The binder covers a patch of a Toprim domain-containing protein from Candidatus Thermoplasmatota, where loops and the edges of helices present a mix of charged, polar and hydrophobic side chains. It is a 94-residue minibinder that faces this patch with its third and fourth helices. Every structure and binding verdict here comes from computation, and none from experiment.

Target sequence: MERQELLEALGKGLREVDAVVVEGARDEEALRSLFPWVNVVRLNTGRDMVSLAEELSSLYARILVLTDFDRKGRILGRRLSHLLRSMGVAVDDALRREFASLGLVHVEELPAVIERITTQ

Starting binder: STAEIERLGREASSPTQAAFFREVLDYALRIQAILREQGDLEGGRALKEEAQRALLRSSEAEKDPKTKAYKKRQIHAFARAVRREQIAEAERQA

Modelled complex:
Amino acid sequence: MERQELLEALGKGLREVDAVVVEGARDEEALRSLFPWVNVVRLNTGRDMVSLAEELSSLYARILVLTDFDRKGRILGRRLSHLLRSMGVAVDDALRREFASLGLVHVEELPAVIERITTQ
Amino acid sequence: STAEIERLGREASSPTQAAFFREVLDYALRIQAILREQGDLEGGRALKEEAQRALLRSSEAEKDPKTKAYKKRQIHAFARAVRREQIAEAERQA
């Protein structure tokens, strides 16, 4: 698969969400290095998750929860997704699965994973 | 495009809702100018974040349920409108 084709496919999905929630600053940097226009929110800011979900529901109608794909990140993402849905937010599980299909484990690794699995 | 914000403005059913519509539209147009006229993605993001804080504060303080719901709809429309402008500008710079 060509790099540009993959970036266009991921970008198409990202255009359909109002915000992307990642765990930390390195995840945000990685995502914005590929998609500088993406609206990123960090989960790891010391805020209570319920309070963060309430704010997100007030600001955005459709969200991608893009926490890491290891056991901890999957648990964290499921918890946030359930809160957001209970508050009326559309959570894009299909797009999360699309990122998982790349063999991505830590979101901060996304640029390196894309380089590894694609050709120029 | 601010079309969704403007459509909601036509649905405003009180002076408070109409004033909120005008505040939202003003922020959106200022961000659009920063993006389209200056090509400044970071400046657009900074003003968007400032706007979201102000608009969220107004919504959280709102005691009338109908007006609070109206404000939430406008805040969602604002986020979509700004996102589309950010995407359009990023594509022009690419």
């Amino acid at each position: 698969m060509e790099r540009q084709e993959l970036l266009e496919a991921l970008g198409k999905g990202l255009r359909e969400v109002d915000a992307v929630v990642v765990e930390g600053a390195r995840d945000e940097e990685a995502l914005r290095s590929l998609f500088p226009w993406v609206n990123v929110v960090r989960l790891n800011t010391g805020r209570d998750m319920v309070s963060l979900a309430e704010e997100l529901s007030s600001l955005y109608a459709r969200i991608l929860v893009l926490t890491d794909f290891d056991r901890k990140g999957r648990i964290l993402g499921r918890r946030l997704s359930h809160l957001l849905r209970s508050m009326g937010v559309a959570v894009d599980d299909a797009l999360r699965r699309e990122f998982a299909s790349l063999g991505l484990v830590h979101v901060e690794e996304l640029p390196a994973v894309i380089e590894r699995i694609t050709t120029q | 495009s601010t079309a969704e914000i403007e459509r909601l403005g036509r649905e405003a059913s009180s002076p408070t809702q109409a004033a909120f519509f005008r505040e939202v539209l003003d922020y959106a147009l200022r961000i659009q100018a920063i993006l389209r006229e200056q090509g400044d993605l970071e400046g657009g993001r900074a003003l968007k974040e400032e706007a979201q804080r102000a608009l969220l504060r107004s919504s959280e303080a709102e005691k009338d349920p109908k007006t609070k719901a109206y404000k939430k709809r406008q805040i969602h429309a604002f986020a979509r409108a700004v996102r589309r402008e950010q995407i359009a500008e990023a594509e022009r710079q690419a």

Each candidate modifies the current lead, initially the starting binder, and is compared with it. Substitutions always refer to the binder.

## Candidate 1: positions 45 and 72

Q: Would R45T+K72M likely compromise the binder's hold on the target?

A: Yes, likely severely. In helix 3, R45 lies against target R32, despite their like charges, and hydrogen-bonds to the backbone of target P36. In helix 4, K72 grazes target S57 and S58. The variant has no reliable pose, and neither substitution can be singled out.

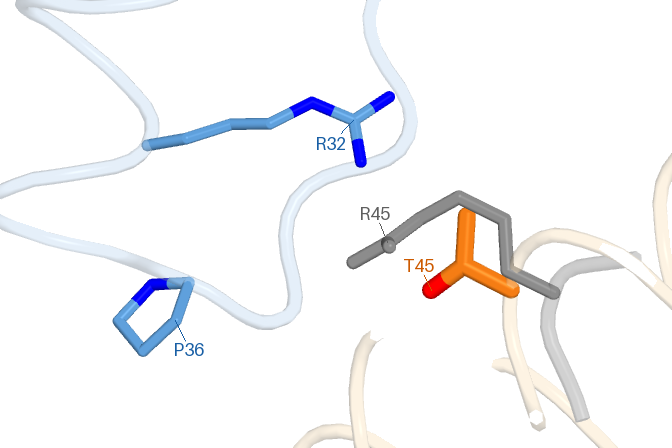
R45T near target R32 and P36, with the old side chain gray, the new one orange and target residues blue. Here and below, any dashes link polar atoms that lie close in one sampled model; the discussion ignores those that don't recur across predictions.

## Candidate 2: position 91

Q: In the model, does E91L tighten or loosen the complex?

A: It loosens it greatly. E91, in helix 4, forms a salt bridge with target R15, whereas leucine finds no lasting contact. That charge pair appears to be an important anchor.

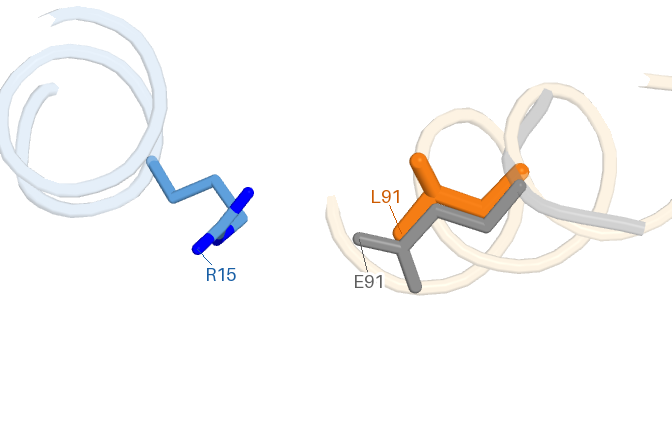
E91L beside target R15.

## Candidate 3: positions 75 and 83

Q: True or false: I75H+R83D is predicted to favor binding.

A: False; it would strongly disfavor it. In helix 4, I75 rests on target L59, while R83 bonds to the backbone of target R15 and V17 and pairs with target D18. No convincing pose emerges. Aspartate may repel D18, and histidine may suit L59 poorly.

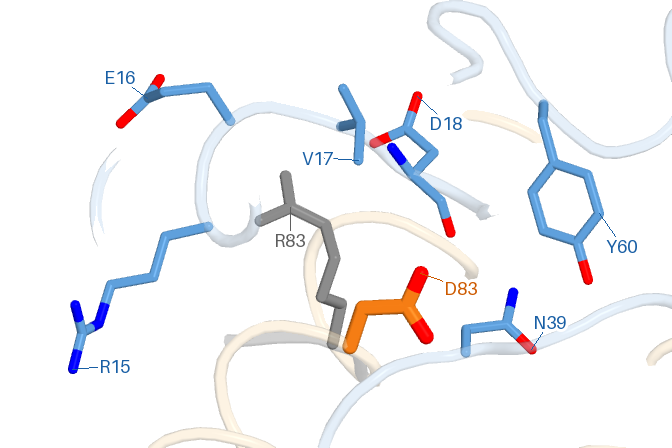
R83D, laid onto the earlier design's pose, near target R15, V17 and D18.

## Candidate 4: positions 56 and 91

Q: Is L56M+E91H likely to weaken the binder's grip?

A: Yes, probably by a lot. Methionine keeps L56's helix 3 contacts with target E55 and L59 and adds target S58, but histidine loses the bridge to target R15. Given E91L's result, that loss is the likelier cause.

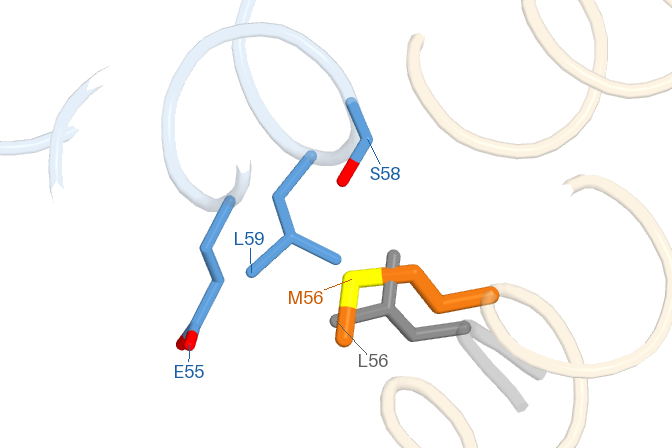
L56M among target E55, S58 and L59.

## Candidate 5: position 72

Q: Does K72Q make the modelled complex tighter or looser?

A: Looser. Lysine only brushes target S57 and S58, and glutamine makes no consistent contact. Such faint contacts do little to explain the drop.

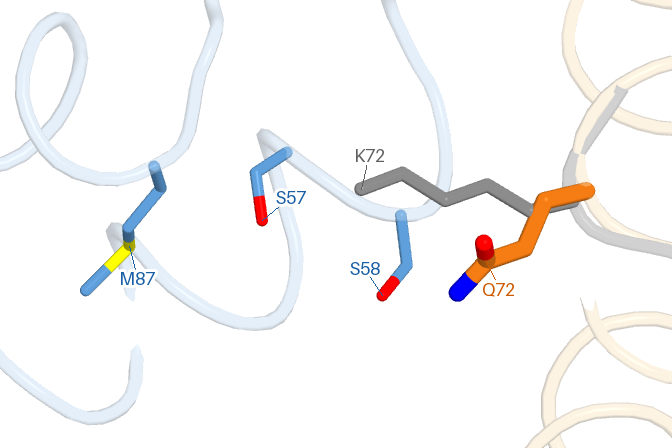
K72Q near target S57, S58 and M87.

## Candidate 6: position 48

Q: True or false: K48L should favor binding in the model.

A: True. In helix 3, K48 hydrogen-bonds to target N39. Leucine merely skims that residue, and the binder's Q86 bonds to it instead. Removing a charge that has no acidic partner may help. K48L joins the current lead.

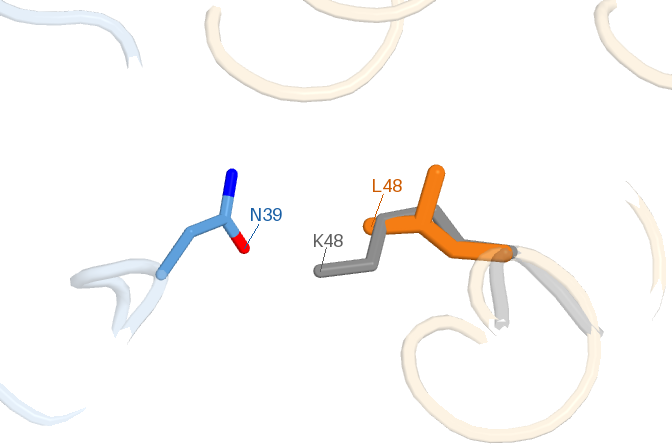
K48L beside target N39.

## Candidate 7: positions 45 and 48

Q: Would R45Y+L48F likely undermine the hold?

A: Unlikely; it probably stays about the same. Tyrosine trades R45's backbone bonds for light contact with target P36 and W37, phenylalanine has no steady partner, and binder Q86 releases target N39. A new salt bridge from binder R80 to target D18 may compensate. The current lead stands.

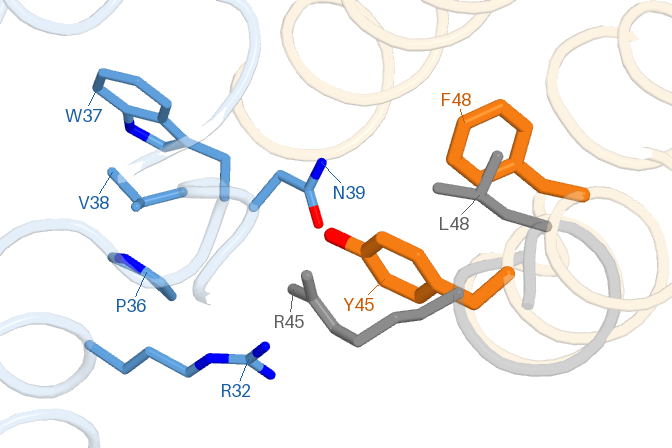
R45Y+L48F near target R32, P36, W37 and N39.

## Candidate 8: position 72

Q: Does K72F tighten or loosen the computed complex?

A: It loosens it sharply. Lysine sits at the fringe of target S57, S58 and M87, and with phenylalanine the binder has no dependable placement. A bulky hydrophobic ring may fit this largely polar rim badly.

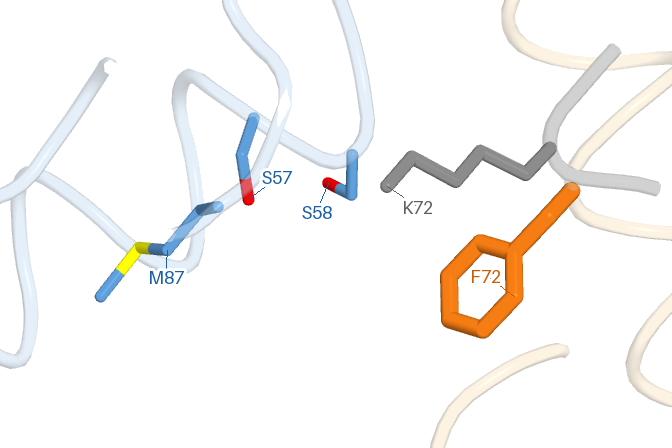
K72F near target S57, S58 and M87.

## Candidate 9: position 60

Q: True or false: E60R is expected to favor binding.

A: True. Glutamate at this helix 3 position has no regular partner, but arginine forms salt bridges with target E54 and E55. Matching that acidic patch seems to outweigh approaching the positive target R47. E60R is carried forward.

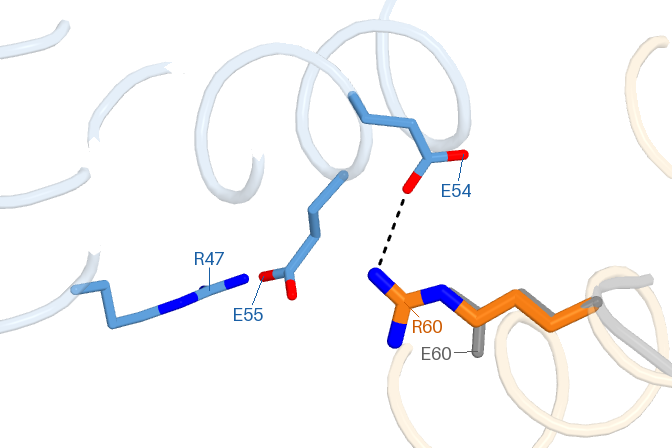
E60R near target R47, E54 and E55.

## Candidate 10: positions 41 and 86

Q: Is L41F+Q86F likely to cost the binder its grip?

A: No; the predicted grip hardly changes. Either side chain at 41, in helix 3, just grazes target P36. At 86, in helix 4, phenylalanine keeps the contact with target W37 but cannot hydrogen-bond to target N39, so that bond looks dispensable. Neither substitution is kept.

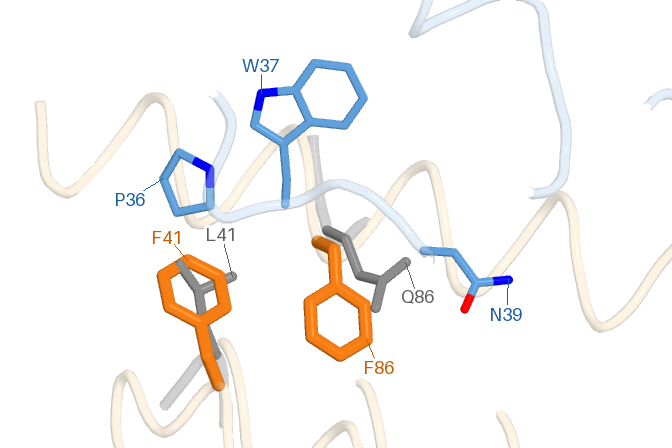
L41F+Q86F near target P36, W37 and N39.

## Candidate 11: positions 52 and 90

Q: In the model, does Q52D+A90M draw the complex tighter or loosen it?

A: It loosens it considerably. In helix 3, the shorter aspartate still meets target L59 but loses Q52's hydrogen bond to target Y60. In helix 4, methionine extends A90's contact with target W37 to P36, while binder R45 loses its hold on target R32 and P36. The lost bond, crowding or both could be responsible.

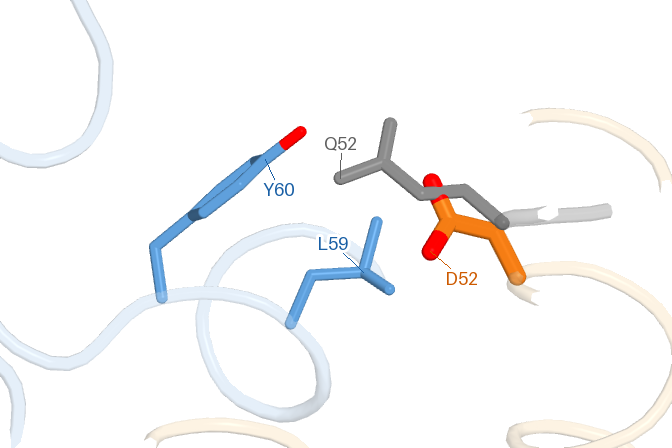
Q52D beside target L59 and Y60.

## Candidate 12: positions 59 and 83

Q: True or false: S59K+R83N would favor predicted binding.

A: True. In helix 3, serine has no stable contact, whereas lysine reaches target E54 for a salt bridge and hydrogen-bonds to target S58. Asparagine retains only R83's bond to the backbone of target V17, but binder R80 takes over the bridge to target D18. The credit cannot be divided, and both substitutions enter the current lead.

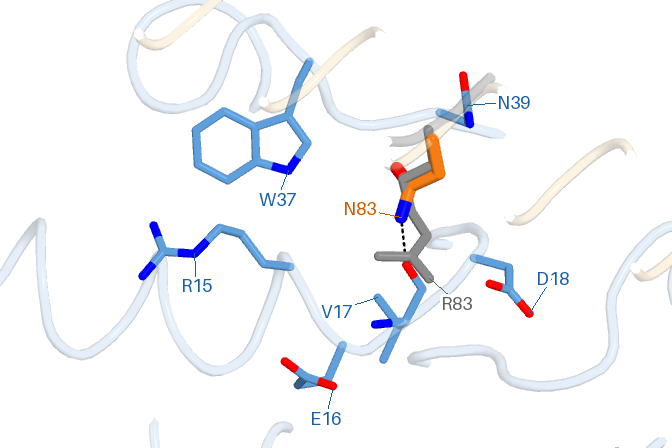
R83N near target R15, V17 and D18.

## Candidate 13: positions 60 and 80

Q: Would R60H+R80Y likely compromise the hold?

A: Yes, likely badly. R60 pairs with target E54, and R80, in helix 4, with target D18. Mostly neutral rings replace both charges, plausibly explaining why no trustworthy pose remains.

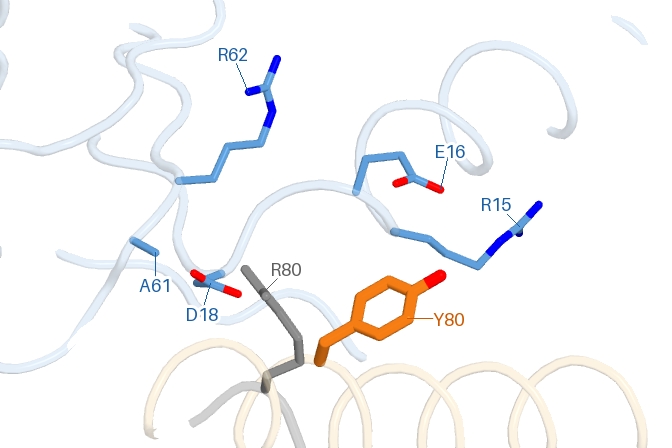
R80Y near target D18, A61 and R62.

## Candidate 14: position 79

Q: Does A79L tighten or loosen the modelled complex?

A: It loosens it markedly. Both side chains touch target Y60 from helix 4, but with leucine the neighboring R80 loses its bridge to target D18. The extra bulk probably props the helix away.

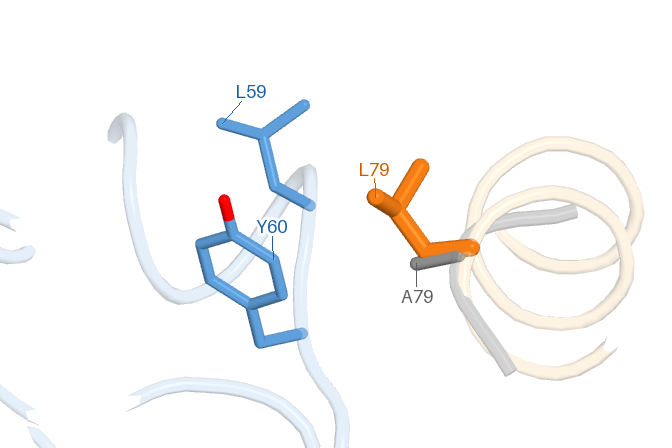
A79L beside target L59 and Y60.

## Candidate 15: positions 76 and 87

Q: True or false: H76N+I87M is predicted to help binding.

A: False; it would hurt greatly. In helix 4, H76 bonds to the backbone of target S57 and nestles against target L59, Y60 and A61, while I87 leans on target R15 and W37. The variant's placement is uncertain. Either snug fit may depend on side-chain shape.

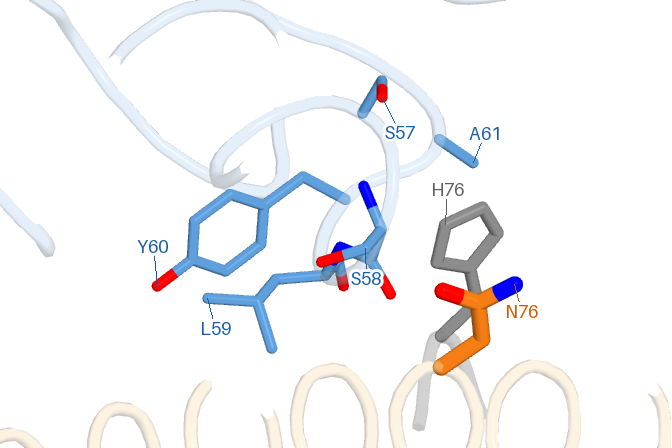
H76N near target S57, L59, Y60 and A61.

## Candidate 16: positions 72 and 80

Q: Is K72E+R80N likely to weaken the hold?

A: Unlikely; it probably stays much the same. Glutamate settles against target S58 as binder K59 loses its packing there. Asparagine replaces R80's salt bridge with a hydrogen bond to target D18, suggesting that a neutral polar partner can suffice. The current lead is unchanged.

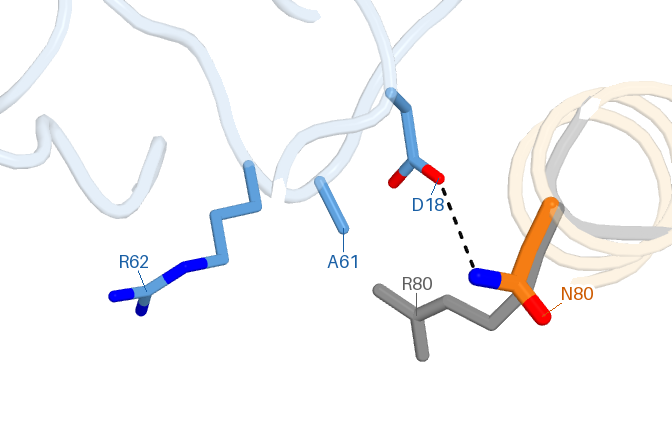
R80N near target D18, A61 and R62.

## Candidate 17: position 56

Q: Does L56Y tighten or loosen the computed complex?

A: Neither, to any real extent. Tyrosine keeps leucine's contact with target E55, gives up target L59, touches target S58 and hydrogen-bonds to target E54. The trade appears even, and L56 stays.

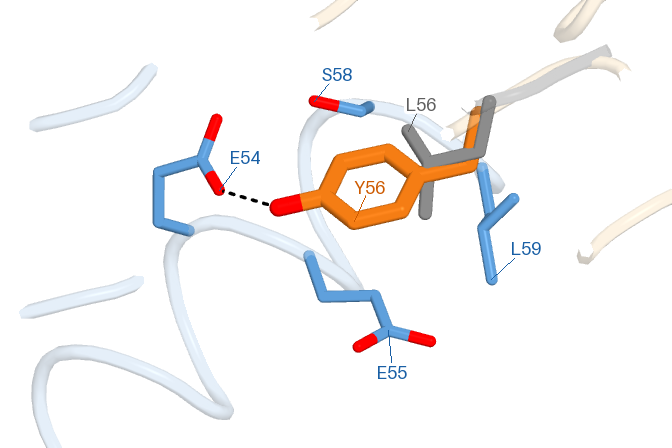
L56Y among target E54, E55, S58 and L59.

## Candidate 18: positions 75 and 80

Q: True or false: I75M+R80I should favor binding in the model.

A: False; it would heavily disfavor it. Flexible methionine replaces I75 against target L59, and isoleucine cannot offer target D18 the polar partner that R80 does. The pose becomes unreliable, and either change could be the cause.

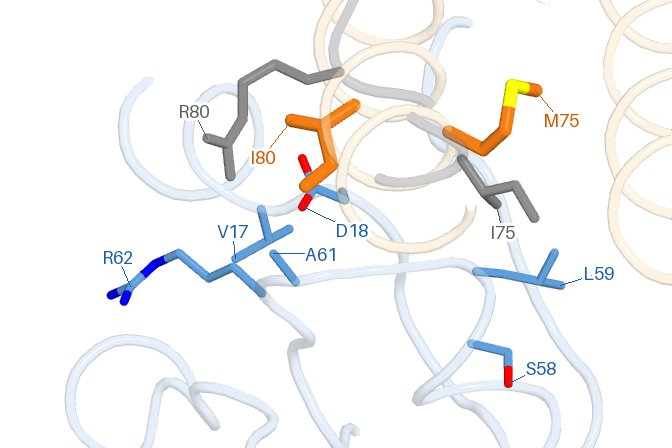
I75M+R80I, laid onto the earlier design's pose, near target D18, L59 and R62.

## What this target wants

The best design is candidate 12, carrying K48L+S59K+E60R+R83N. It is predicted to bind far better than the starting binder, with a confidently modelled interface.

Final binder: STAEIERLGREASSPTQAAFFREVLDYALRIQAILREQGDLEGGRALLEEAQRALLRSKRAEKDPKTKAYKKRQIHAFARAVNREQIAEAERQA

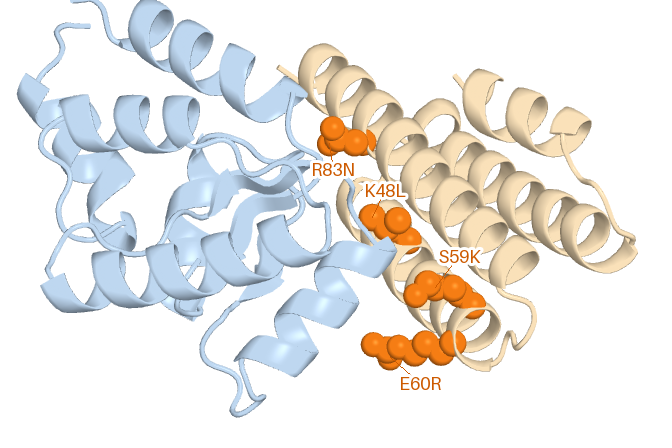
The final complex, with the target pale blue, the binder pale orange and side chains that differ from the start as orange spheres.

The predictions favor complementary charges: glutamate at binder position 91 for target R15, and lysine and arginine at 59 and 60 for the acidic patch around target E54. Target D18 seems to want a polar partner, such as arginine or asparagine at 80. Binder N83 and R84 bond to the nearby target backbone.

Around target L59 and Y60, the models favor keeping binder Q52, I75, H76 and a small A79. Against target W37, they favor keeping I87 and A90. Apart from A79, these preferences rest on paired substitutions and are less certain. Leucine is preferred to lysine at 48, while 41, 56 and 86 can accommodate aromatic rings.

The predictions argue against bulk at 79, losing the acid at 91, and glutamine or phenylalanine at 72. More tentatively, they discourage aspartate at 83 and hydrophobic side chains at 80.